# Mutating a minibinder against a NAC domain-containing protein

The target was a NAC domain-containing protein from Apioideae.

Target sequence: MSNNLPAAAKVIVEEEIGDSLPPGYYFLPSAAQLIEEYLLQKILDLPMASNIVKIMDFVELIDPDQLNLEEFKYCKDKEGYYITKKAERKANEKTIIKTLTGHWKEYKSNIPISNNSQIVGYKSTFTFYQADGTETAWKLNEYTSNPDIVPVDALTDTVRAKIEEYVACRIHIKKVKLAEQVIYNEETVKDEDEDEDGEE

Starting binder sequence: MSDLLGEEEEEFLKKKRELLKELDEKREERIKNWEEATYEERIEFFDEDLRLLRRIYGIAIHYNTEGAMAGYDKAVEEWKKKNQ

Predicted starting complex, target first:
Amino acid sequence: MSNNLPAAAKVIVEEEIGDSLPPGYYFLPSAAQLIEEYLLQKILDLPMASNIVKIMDFVELIDPDQLNLEEFKYCKDKEGYYITKKAERKANEKTIIKTLTGHWKEYKSNIPISNNSQIVGYKSTFTFYQADGTETAWKLNEYTSNPDIVPVDALTDTVRAKIEEYVACRIHIKKVKLAEQVIYNEETVKDEDEDEDGEE
Amino acid sequence: MSDLLGEEEEEFLKKKRELLKELDEKREERIKNWEEATYEERIEFFDEDLRLLRRIYGIAIHYNTEGAMAGYDKAVEEWKKKNQ
Repeated sequence: MSNNLPAAAKVIVEEEIGDSLPPGYYFLPSAAQLIEEYLLQKILDLPMASNIVKIMDFVELIDPDQLNLEEFKYCKDKEGYYITKKAERKANEKTIIKTLTGHWKEYKSNIPISNNSQIVGYKSTFTFYQADGTETAWKLNEYTSNPDIVPVDALTDTVRAKIEEYVACRIHIKKVKLAEQVIYNEETVKDEDEDEDGEE
Repeated sequence: MSDLLGEEEEEFLKKKRELLKELDEKREERIKNWEEATYEERIEFFDEDLRLLRRIYGIAIHYNTEGAMAGYDKAVEEWKKKNQ
């Protein structure tokens, strides 16, 4: 007797499943995987590969230190992965995305992401600045879909609009070496300011 | 309020639960066999774990060999304390 579980039972099932990786295992999508297996799947209203990527609209407008990055338990460091509605931009100026207390400033724009010699989308990268102009270690990678990879019969006006509206984001803190002090027992001072989202 | 999309998503979640149970059972056996396992057998443990984890969470799951080694070392020590 399977069958007609009440709504409370459905909630319990979701909580039981929870994301759980053993030590040494981690979530690290390539840029192409993030675009094809998550962003485009969501745009086409198809299942994403997992629920580790979160759906939260306008995440680019939230001060990054207010994001609950602890919910991303299985990423290597403090980082988050989101499918989000793209923040509004002015087309004829360098991209600045204002938040409550600071702003994201673009420093690389529309880097093509390929899979099997096909451009599947584009990556843009941002650094967060405080209101007084101080550069922080916060980084945001923004990923867009290339409509050319959508089958012609699926590329409706609605899908075209969603491609323009939705992006994937990786938000993380770039670690820097402490020039003043070397902590020998904490050798993992990682420098993650590289274009390596697609590394396997 | 959780938004469940229907019977297909419920079946997907049921399969994930079954795979998680299988993973837990297999890892328990591997923990018991860990100290007797060769290096190559240990790598096979990680590859088998990865195969199941990728069925559960998708192909973006990876492992670092040193991290997986340390994870099993810790799991074995914890198992010994509880059962010895």

All structures, and every verdict on whether a mutation strengthened, weakened or maintained binding, were computed rather than measured.

## Trial 1: Y57->H

In the starting binder, Y57 on helix 2 hydrogen-bonded to the backbone of target G18 and S20 and lay against D19, L21 and S50. Mutating it to histidine left predicted affinity about the same, so the start remained the current lead. H57 touched only target L21, suggesting that the tyrosine's other contacts added little.

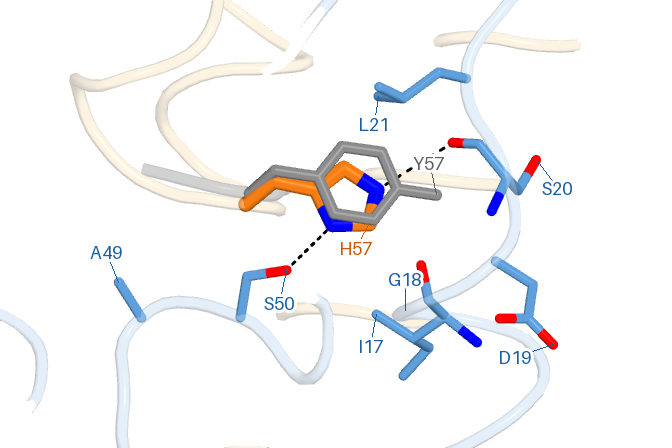
Y57->H near target G18, S20 and L21, with the old side chain gray, the new one orange and target residues blue. Dashes in these pictures mark polar contacts in a single prediction; a bond that most other predictions lack is treated as absent in the text.

## Trial 2: F46->L, I59->G and N64->E

Binder F46, on helix 2, made a backbone hydrogen bond to target Y25. In the binder's loops, I59 rested on target Q33, and N64 paired backbones with target G24. Predicted affinity increased, and this variant became the current lead.

L46 kept its bond, while the G59 backbone bonded to target Q33 and E37. E64 retained the pairing, contacted target Y26 and formed a salt bridge with target K76. Glycine's flexibility and the complementary charge were plausible contributors, though no mutation was tested alone.

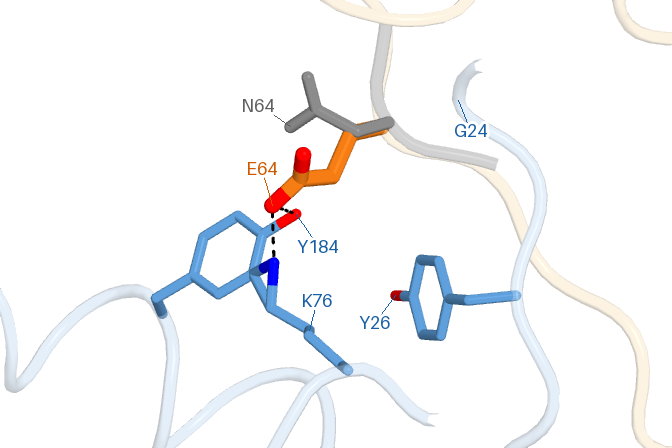
N64->E near target G24, Y26 and K76, with the earlier binder overlaid on the variant's pose.

## Trial 3: R17->L, L20->D and L53->S

On binder helix 1, R17 grazed target V13 and E16, and L20 leaned on E16. On helix 2, L53 met target L21, P22 and Y25. The variant came out level in the prediction and was not kept.

L17 had no lasting contact, D20 hydrogen-bonded to target S20, and S53 only brushed the leucine's former partners. Binder L23 reached target P22, so gains may have offset losses.

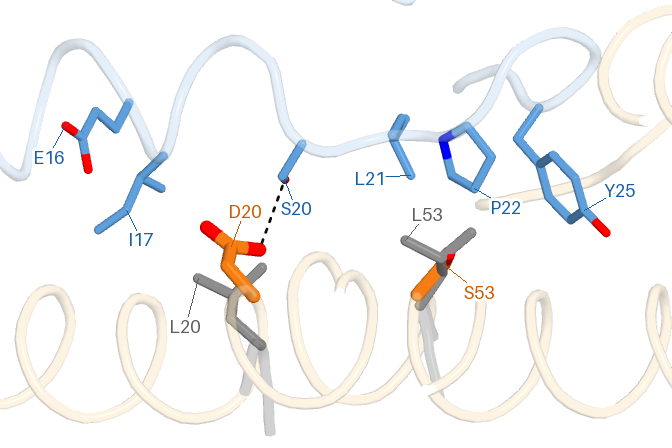
L53->S and L20->D beside target E16, S20, L21, P22 and Y25.

## Trial 4: G59->E, H62->R and E64->S

Binder G59 bonded to target Q33 and E37, and E64 engaged target G24, Y26 and K76. Between them, H62 on the binder's strand contacted target Y26 and L28, hydrogen-bonding to both backbones. Predicted affinity decreased sharply, and the current lead stayed.

No reliable bound arrangement emerged. Altering the strand and both flanking loops may have disrupted backbone pairing, but the individual effects could not be separated.

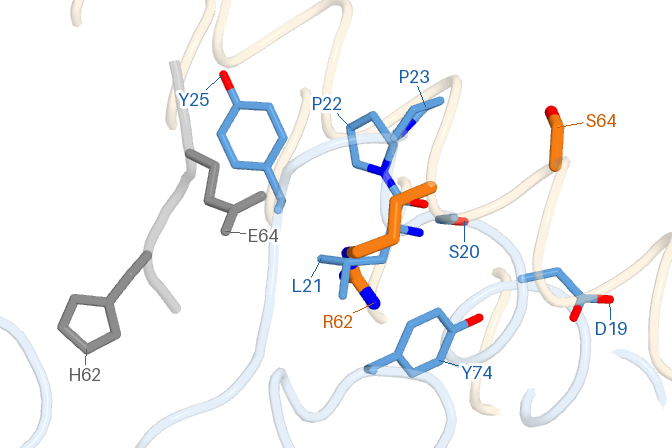
H62->R and E64->S overlaid on the earlier design's pose, with target L21, P22, P23 and Y25.

## Trial 5: I61->V

I61, on the binder's strand, sat against target Y25 and F27. Shortening it to valine made little difference to predicted binding, and isoleucine was retained. V61 touched target L21 and Y25, while binder K16 gained a salt bridge with target D19. This hydrophobic patch apparently accepted either branched side chain.

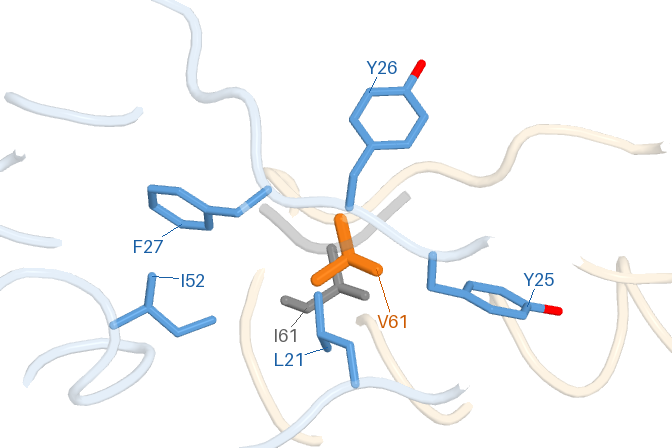
I61->V among target L21, Y25 and F27.

## Trial 6: L46->F, L53->K and G58->E

The backbone of binder L46 bonded to target Y25, L53 covered target L21, P22 and Y25, and loop residue G58 skimmed target E37 and A49. The variant came out far behind in the prediction and was dropped.

It could not be placed confidently on the target. Possible causes included a lysine charge in a hydrophobic patch and repulsion between binder E58 and target E37.

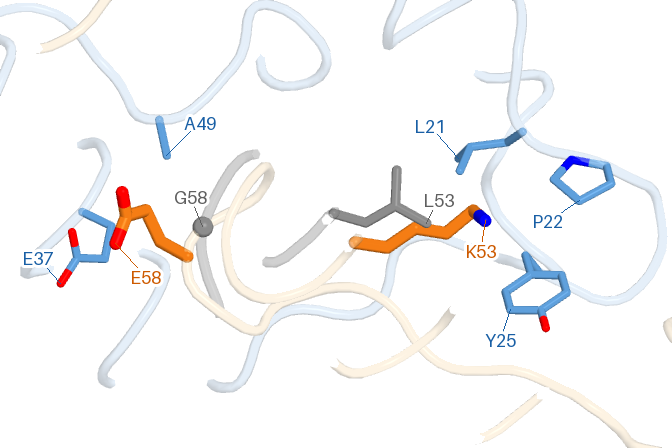
L53->K and G58->E with target L21, P22, Y25, E37 and A49.

## Trial 7: A60->V

Binder loop residue A60 nestled against target F27 and P29 and paired backbones with L28. Valine was predicted to weaken binding, so alanine stayed.

V60 kept those contacts and added target Q33, but binder L53 lost target L21 and binder Y57 lost target I17. The branched side chain may have crowded the loop and shifted its neighbours.

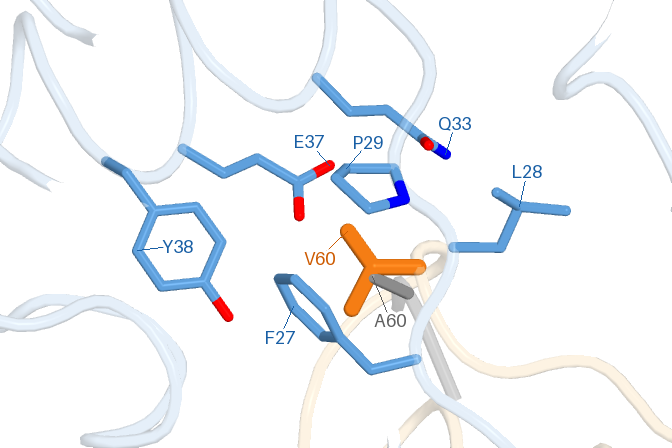
A60->V beside target F27, L28, P29 and Q33.

## Trial 8: E7->L

E7, in the binder's N-terminal loop, had no persistent contact with the target. With leucine there, predicted affinity increased, and the variant became the current lead.

L7 itself only grazed target L46 and P47, but binder L5 now settled against target E37, Q41 and A49. Some packing elsewhere disappeared, including binder I61 against target F27. The benefit was probably indirect: removing a negative charge may have let the loop approach the surface around target E37.

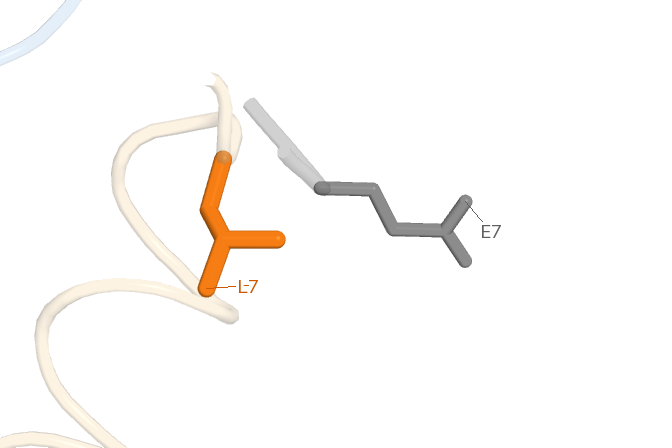
E7->L, with the earlier binder overlaid on the variant's pose and no target residue near enough to draw.

## Trial 9: L46->W, G59->S and G71->M

Binder L46 and G59 bonded through their backbones, the former to target Y25 and the latter to target Q33 and E37. G71, on binder helix 3, lightly touched target P23. These mutations were predicted to weaken binding greatly and were discarded.

W46 lost the bond to target Y25, and binder A68 lost its packing there, although binder D49 gained a hydrogen bond to it. S59 kept its backbone bonds, and M71 pressed on target P22 and P23. Added bulk may have disturbed the fit around target Y25.

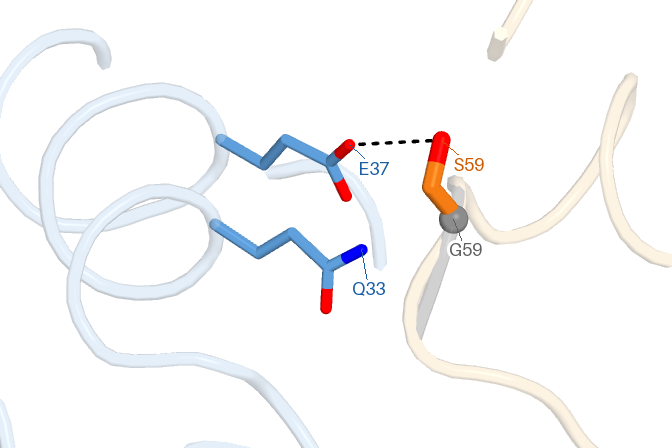
G59->S next to target Q33 and E37.

## Trial 10: L5->W, F12->Y and G58->M

Binder L5 lay against target E37, Q41 and A49, F12 on helix 1 rested on target P47, and G58 brushed target E37 and A49. The prediction put this variant far behind the current lead, which was retained.

No dependable complex was available to explain why. All these mutations enlarged a side chain near the same target surface, making crowding a reasonable guess.

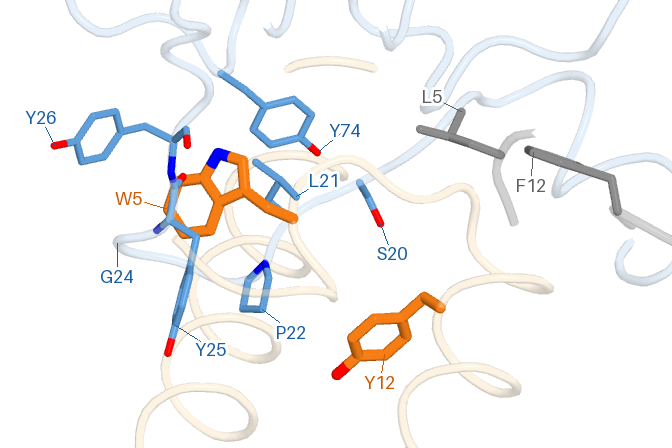
L5->W and F12->Y overlaid on the earlier design's pose, with target S20, L21, P22 and Y25.

## Trial 11: I61->Y

In the current lead, I61 contacted target L21 and Y25. Predicted affinity decreased with tyrosine, which was not adopted.

Y61 reached target L21, F27 and S50, hydrogen-bonding to S50. However, target Y25 lost its contacts with binder positions 46, 61 and 68. The larger ring seemed to gain its new partners at the expense of the surrounding fit.

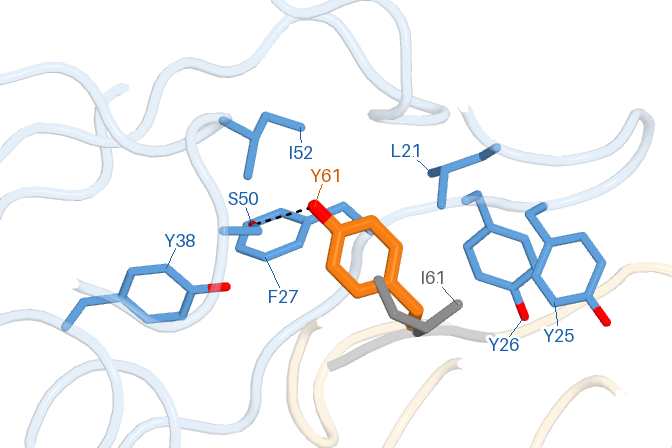
I61->Y among target L21, Y25, F27 and S50.

## Trial 12: L46->F, G59->S and A60->G

Binder L46 bonded to target Y25, G59 bonded to target Q33 and E37, and A60 engaged target F27, L28 and P29. Predicted binding was essentially unchanged, as was the current lead.

F46 preserved its backbone bond, and S59 touched target Q33 and added a side-chain bond to E37. G60 gave up its packing but still paired with target L28. Small residues appeared sufficient in this loop, which made serine a less likely cause of the result in trial 9.

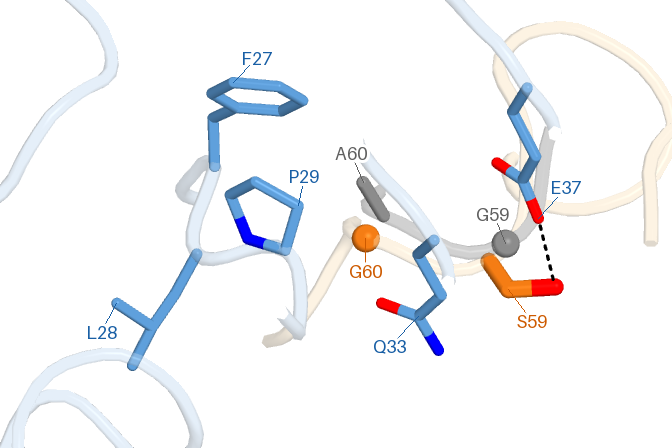
A60->G and G59->S with target F27, L28, P29, Q33 and E37.

## Trial 13: I56->L, A60->I and E64->R

I56, on binder helix 2, skimmed target A49. Binder A60 met target F27, L28 and P29, and E64 held the salt bridge with target K76. The variant came out behind in the prediction and was set aside.

L56 remained peripheral, I60 spread onto target Q33 and Y38, and binder G59 lost its bond to target E37. R64 kept its backbone pairing but lost the salt bridge. Bulk at 60, charge reversal at 64 or both probably outweighed new contacts with target Y184, N185 and E187.

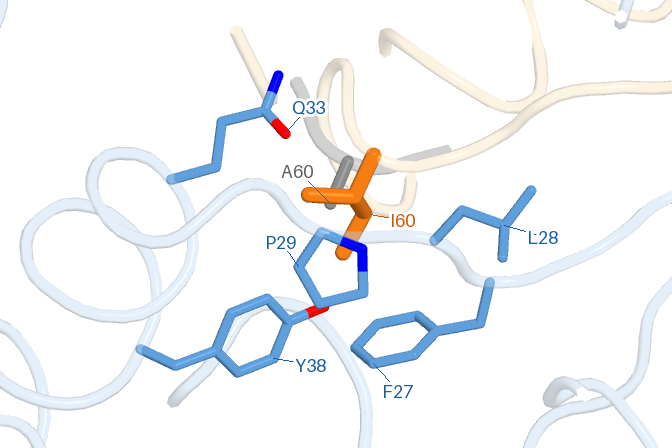
A60->I beside target F27, P29, Q33 and Y38.

## Trial 14: R17->K, E64->D and G67->E

Binder R17 grazed target E14, E64 engaged target G24, Y26 and K76, and G67 on helix 3 brushed target P23 and G24. Predicted affinity held steady, leaving the current lead in place.

K17 made no stable contact, and E67 made only glancing ones. D64 lost target Y26 but kept the backbone pairing and salt bridge, suggesting that charge mattered more than length.

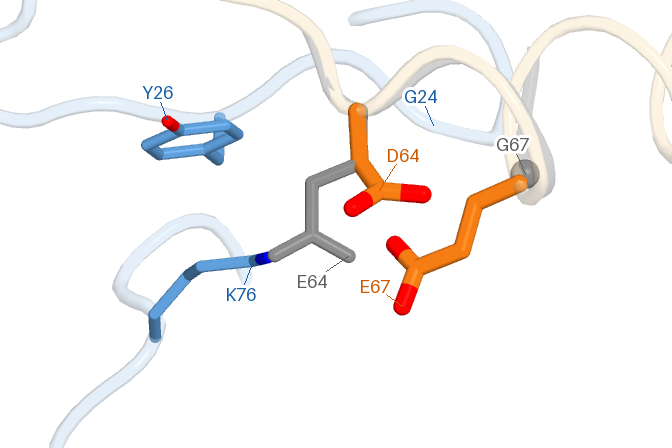
E64->D and G67->E near target G24, Y26 and K76.

## Trial 15: A68->M

A68, on binder helix 3, sat against target Y25. Methionine was predicted to weaken binding and was not carried forward.

M68 contacted target G24 and Y25, and the backbone bond to Y25 moved from binder L46 to L50. The longer side chain may have nudged the tyrosine into a less favorable position.

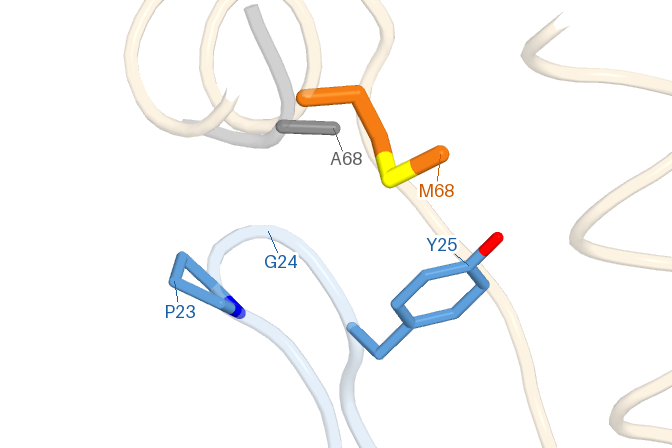
A68->M beside target P23, G24 and Y25.

## The final design and what this target wants

The best design combined E7->L, F46->L, I59->G and N64->E, and came out far ahead of the start in the prediction.

Final sequence: MSDLLGLEEEEFLKKKRELLKELDEKREERIKNWEEATYEERIEFLDEDLRLLRRIYGGAIHYETEGAMAGYDKAVEEWKKKNQ

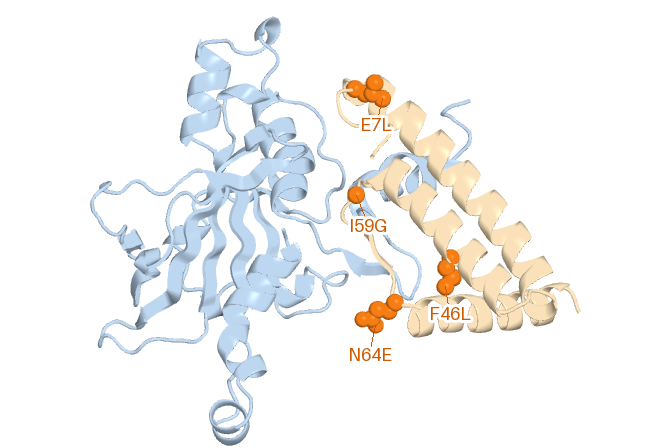
The final complex, with the target pale blue, the binder pale orange and side chains that differ from the start as orange spheres.

The predictions favored a binder whose A60, H62 and E64 paired backbones with target L28, Y26 and G24, respectively. Along that binder segment, they favored glycine or serine at 59, alanine or glycine at 60, isoleucine or valine at 61, and an acidic residue at 64 facing target K76.

Binder L50, L53, Y63 and a small A68 surrounded target Y25, with leucine or phenylalanine acceptable at 46. Leucine at binder position 7 was preferred to glutamate, apparently helping L5 pack, while 57 accepted tyrosine or histidine.

The clearest thing to avoid was extra bulk at binder positions 60, 61 and 68, where single mutations lowered predicted affinity despite making new contacts. Larger residues at 58, lysine at 53, tryptophan at 46 and loss of the acid at 64 also looked unfavorable, but that evidence came only from combined mutations.